# Variants of a minibinder against TrkA

The target is the Trk system potassium uptake protein TrkA from Mycoplasmatota.

Target sequence: MKRADYCVIGIGRFGIKVASKLKELGCKVLILDKSKEKINLEAKRFDFAIHLDATDIMSLADVAINNFDTVILSVSSIEESIIIATNLRELKVKNIIARAKNDVHKRVLKTFGVKEAVIPEEIVGENVAMRVVHSINSEIISIDEDISLVRVYASSKDVVNKKLIDVDVRNKTKANIISITREYKSIYPITADTVILKNDLITAACNNADISKFLKLMSSDNS

Starting binder sequence: MSFSELMKFLLRKIRKILDEGADDEEYDALLELMQIIIDSAGEEGVDTEDYREFHRDYTDIVREGKEAGKSSMKIFREVMERLVDKD

All structures and binding outcomes are computed predictions, and none has been tested experimentally.

## L10→H

As a result of L10→H, predicted affinity falls below that of the starting design, which is the initial baseline. L10, in binder helix 1, rests against target E79 and I82. The variant has no reliable pose, but a polar imidazole is plausibly a poorer partner than leucine for the hydrocarbon of I82.

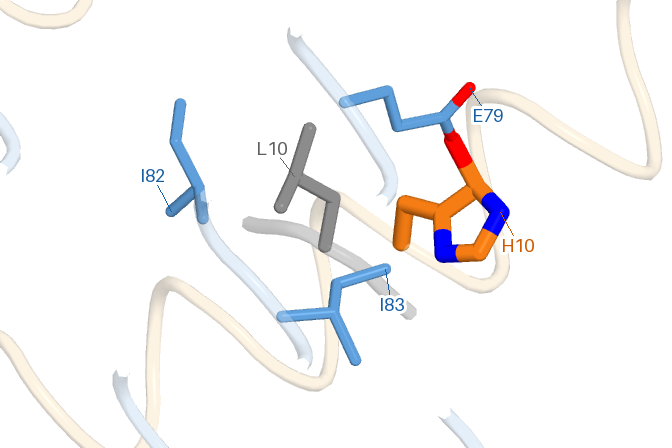
L10→H, with the old side chain in gray, the new one in orange and target E79, I82 and I83 in blue. The close-ups each come from a single predicted structure, whose polar contacts are dashed; a bond that most other predictions lack is treated as absent in the text.

## L33→Y

The L33→Y variant is predicted to be a far worse binder. L33, in binder helix 2, nests among target I78, I82, V104, H105 and V108. Tyrosine cannot be placed with confidence; its ring and hydroxyl may be too bulky and polar for this largely hydrophobic pocket.

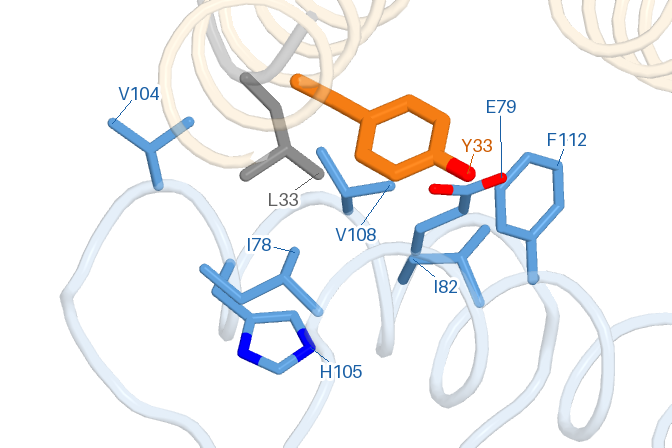
L33→Y with target I78, I82, V104, H105 and V108.

## E32→Y

The E32→Y variant is expected to lose much of its affinity. E32, in binder helix 2, lies against target V104 and forms a salt bridge with R107. The new binding geometry is uncertain, but neutral tyrosine cannot supply that charge pair, which may explain the loss.

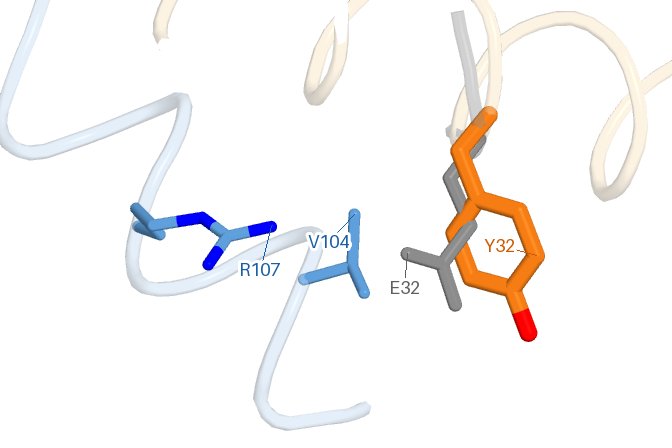
E32→Y with target V104 and R107.

## K13→L

K13→L makes the binder engage the target far less well in the prediction. K13, in binder helix 1, hydrogen bonds to target N87. No dependable pose emerges for the variant. A leucine side chain cannot donate this bond, suggesting that the site needs a polar tip.

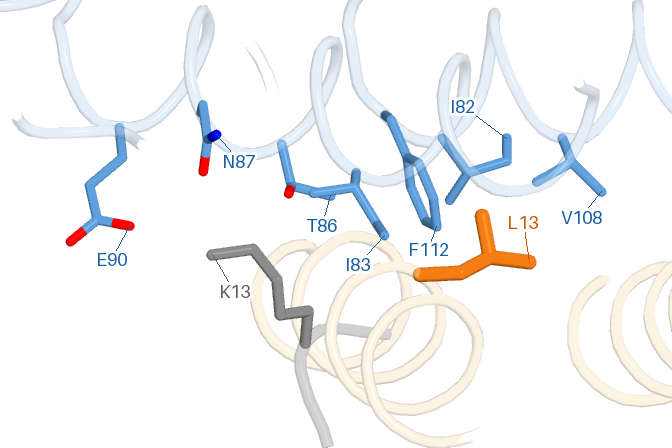
L13 of the K13→L variant, overlaid on the baseline pose, with target I83, T86, N87 and E90.

## F9→W

Per the model, F9→W probably impairs recognition of the target. The ring of F9, in binder helix 1, covers target I83. Tryptophan is also aromatic, and its larger indole may fit less well, although the variant's placement is too uncertain to confirm this.

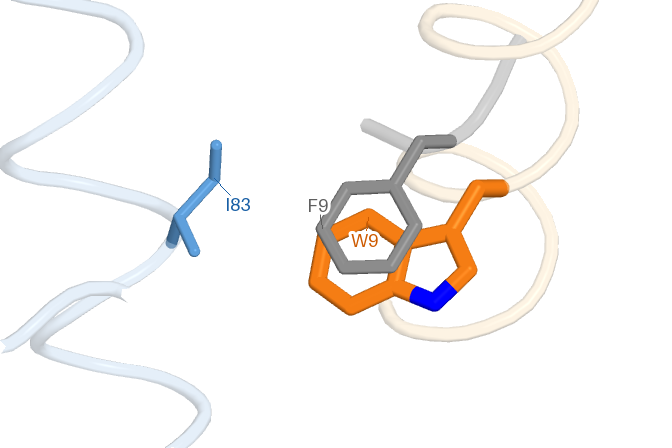
F9→W with target I83.

## I14→L

With I14→L, the computed outcome for binding is a decline. I14, in binder helix 1, contacts target I82 and F112, while the contacts of leucine are unresolved. The two residues match in size and are both hydrophobic, so the position of the side-chain branch probably matters.

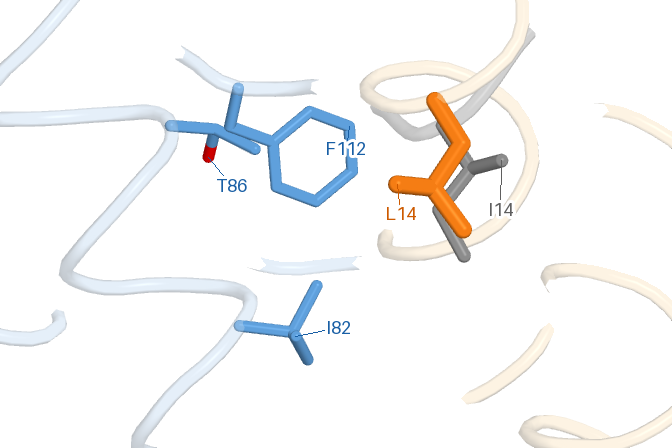
I14→L with target I82, T86 and F112.

## E32→P

As a result of E32→P, much of the predicted affinity is lost. Like tyrosine, proline cannot keep the salt bridge from binder E32 to target R107, and it yields no trustworthy pose. Lacking a backbone amide hydrogen, it may also distort helix 2 beside target V104.

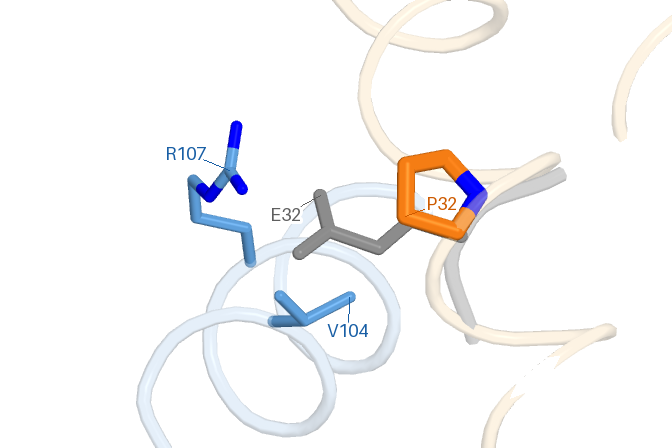
E32→P, overlaid on the baseline pose, with target V104 and R107.

## I14→F

The I14→F variant is modelled as a worse binder. Its arrangement on the target is unclear, but a rigid ring may not fit where binder I14 meets target I82 and F112. Together with the leucine variant, this suggests that hydrophobicity alone is insufficient here.

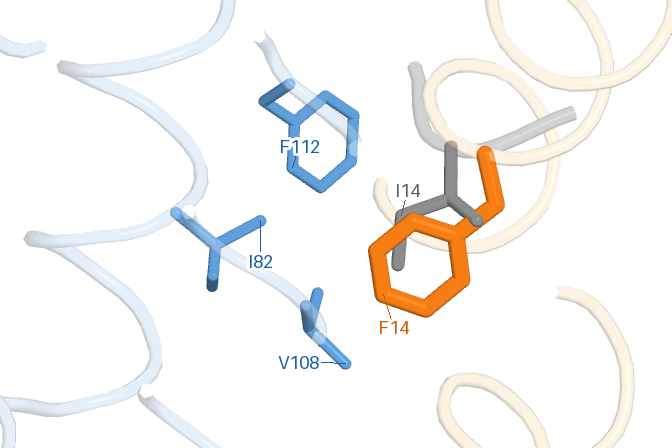
I14→F with target I82, V108 and F112.

## L30→V

The L30→V variant is expected to gain substantial affinity. L30, in binder helix 2, only grazes target V108, whereas valine packs against it. A shorter side chain thus makes the fuller contact, perhaps because it lets the helix seat more comfortably. L30→V is carried forward into the baseline.

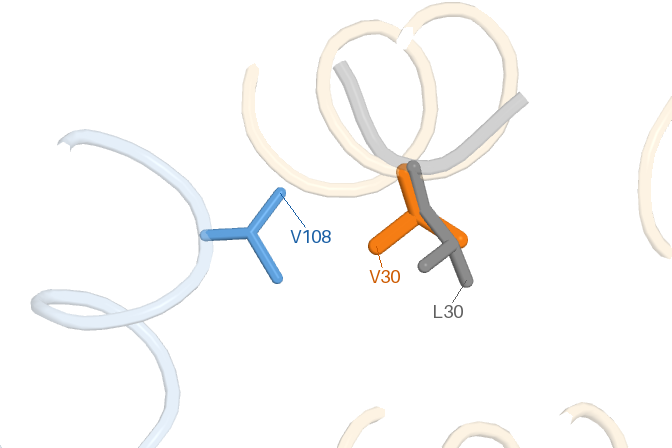
L30→V with target V108.

## A29→Q

A29→Q makes predicted binding far weaker than in the new baseline. A29, in binder helix 2, makes only marginal contact with target V104, R107 and V108. The glutamine variant has no well-defined pose. Alanine's light contacts may mark a tight space that cannot accept a longer, polar side chain.

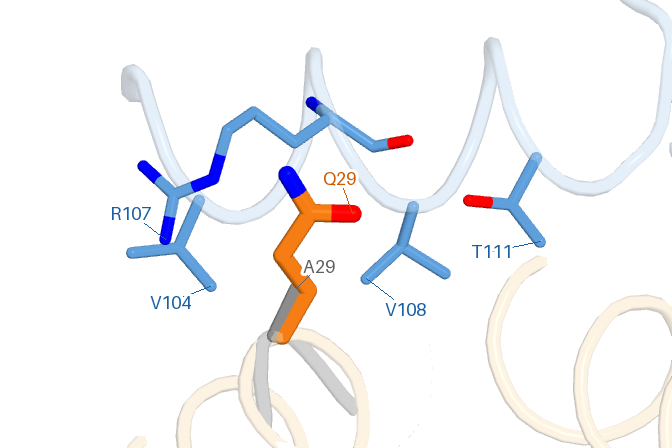
A29→Q, overlaid on the baseline pose, with target V104, R107, V108 and T111.

## I17→D

Per the model, I17→D probably impairs recognition severely. I17, in binder helix 1, lies against target T86, R89 and F112. Aspartate retains T86 and F112 but loses R89, forming no salt bridge despite its opposite charge. Holding a carboxylate against the F112 ring probably carries a desolvation cost.

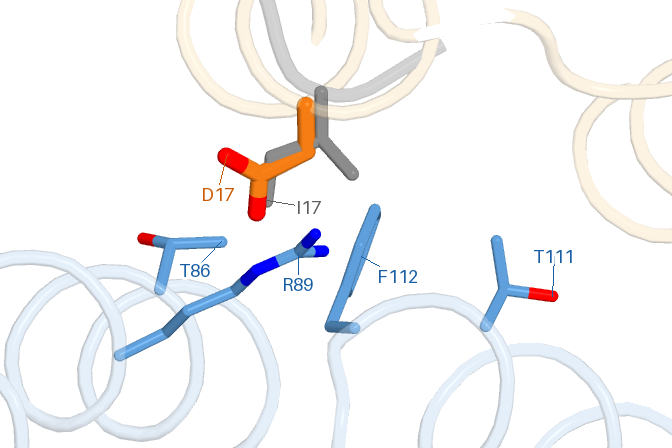
I17→D with target T86, R89 and F112.

## L10→F

With L10→F, the computed outcome for binding is a steep decline. Binder L10 contacts target E79 and I82, and the phenylalanine variant cannot be positioned reliably. Since this nonpolar ring is disfavored as well as histidine, shape may matter here in addition to polarity.

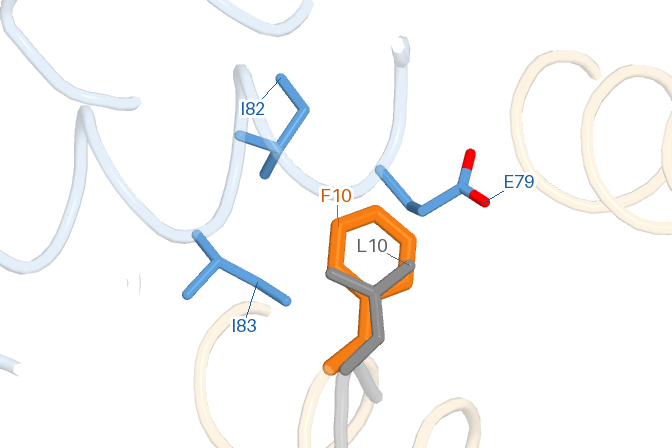
L10→F with target E79, I82 and I83.

## V30→M

As a result of V30→M, predicted affinity drops sharply. Methionine keeps the contact that binder V30 makes with target V108 and also reaches F112, so the contacts alone do not explain the loss. Both leucine and methionine fare much worse than valine, consistent with a site that suits a compact side chain.

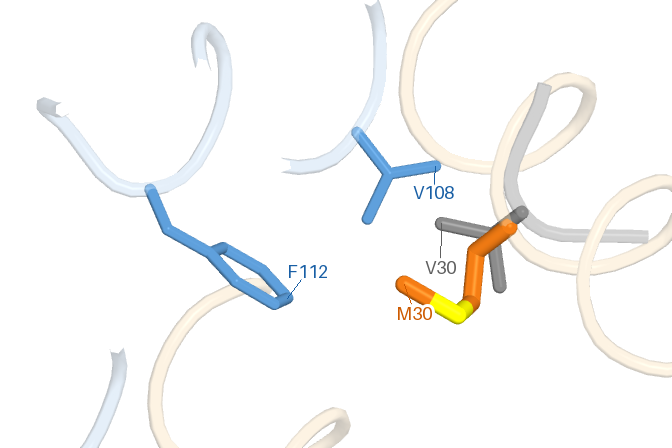
V30→M with target V108 and F112.

## I17→V

The I17→V variant is predicted to be a better binder. Valine keeps isoleucine's contacts with target R89 and F112 and gives up T86, which does not obviously account for a gain. It may ease crowding while preserving the nonpolar surface that aspartate lacks. The baseline becomes I17→V/L30→V.

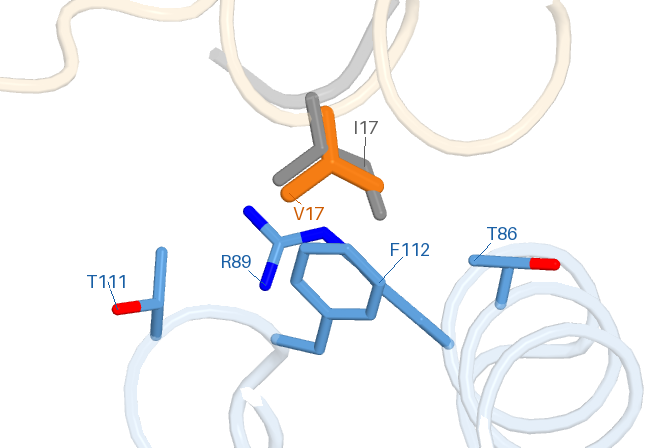
I17→V with target T86, R89 and F112.

## L33→D

The L33→D variant is expected to suffer a large loss of affinity. It has no credible pose, but aspartate would bring a charge to the pocket that binder L33 fills among target I78, I82, V104, H105 and V108. As with tyrosine, the result points to a need for a medium-sized aliphatic residue.

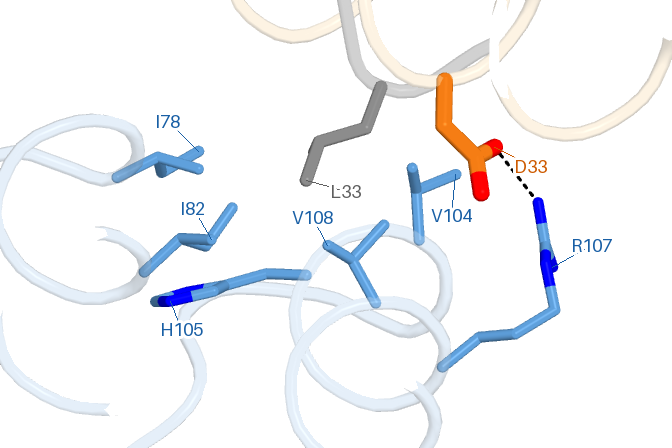
L33→D with target I78, I82, V104, H105 and V108.

## L10→F on the I17→V/L30→V baseline

L10→F again makes modelled binding far weaker. In this baseline, binder L10 contacts target I83 as well as E79 and I82, and phenylalanine touches the same residues. The unchanged partners leave the decline unexplained, though a ring may fit among them less comfortably than leucine.

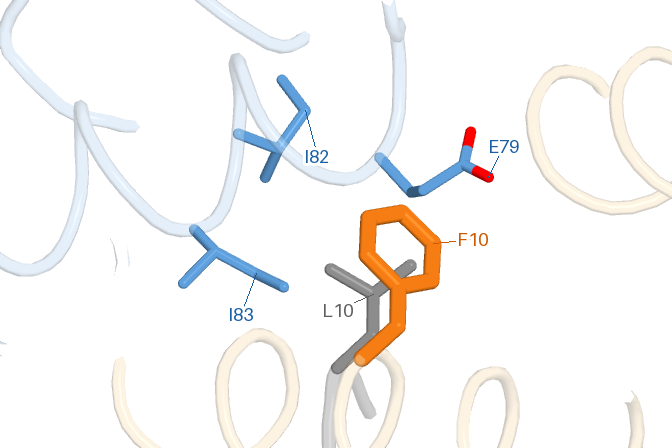
L10→F with target E79, I82 and I83.

## L6→R

Per the model, L6→R probably enhances recognition of the target. L6, in binder helix 1, merely brushes target E79 and I83, whereas arginine forms a salt bridge with E79. Binder L10 loses its own contact with E79, a cost that the new charge pair appears to outweigh. The baseline becomes L6→R/I17→V/L30→V.

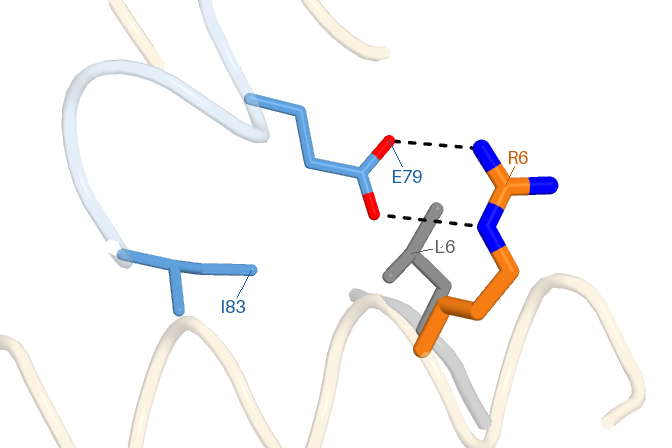
L6→R with target E79 and I83.

## L18→V

With L18→V, computed binding is essentially unchanged. L18, in binder helix 1, scarcely reaches target T111, and valine makes no persistent target contact. The position appears peripheral to the interface, and the mutation is not carried forward.

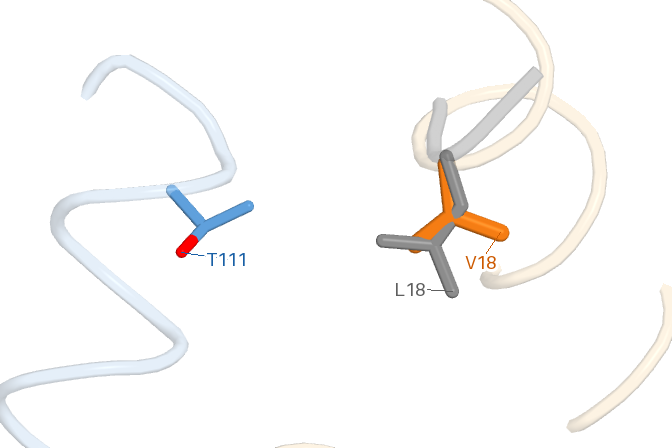
L18→V with target T111.

## L6→R/I17→V/L30→V

The highest-ranked design carries L6→R/I17→V/L30→V and is predicted to bind far better than the starting design, with a confidently modelled interface.

Final binder sequence: MSFSERMKFLLRKIRKVLDEGADDEEYDAVLELMQIIIDSAGEEGVDTEDYREFHRDYTDIVREGKEAGKSSMKIFREVMERLVDKD

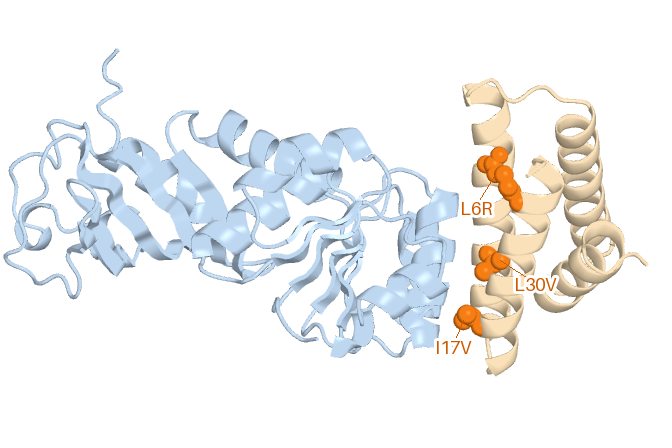
The final complex, with the target in pale blue, the binder in pale orange and the side chains of L6→R/I17→V/L30→V as orange spheres.

The predictions favor a binder whose two contact helices present a closely fitted hydrophobic surface. On helix 1, this means phenylalanine at position 9 against target I83, leucine at 10 against I82 and I83, isoleucine at 14 against I82 and F112, and valine at 17 against R89 and F112. On helix 2, it means valine at 30 against target V108, leucine at 33 in the pocket around I82 and V104, and a small residue at 29. Binder M7, I36 and I37 add packing but are not varied.

Around this core, the predictions favor complementary polar residues: binder R6 with target E79, binder K13 with target N87, and binder E32 with target R107. Binder K16, E20 and E26 pair with target E90, R89 and T111, respectively, although no variant tests their contribution.

The predictions disfavor rings at binder positions 10, 14 and 33, a larger ring at 9, leucine at 14, longer side chains at 29 and 30, aspartate at 17 or 33, and removal of the polar partners at 13 and 32. On this surface, a matching shape appears to count for more than added bulk.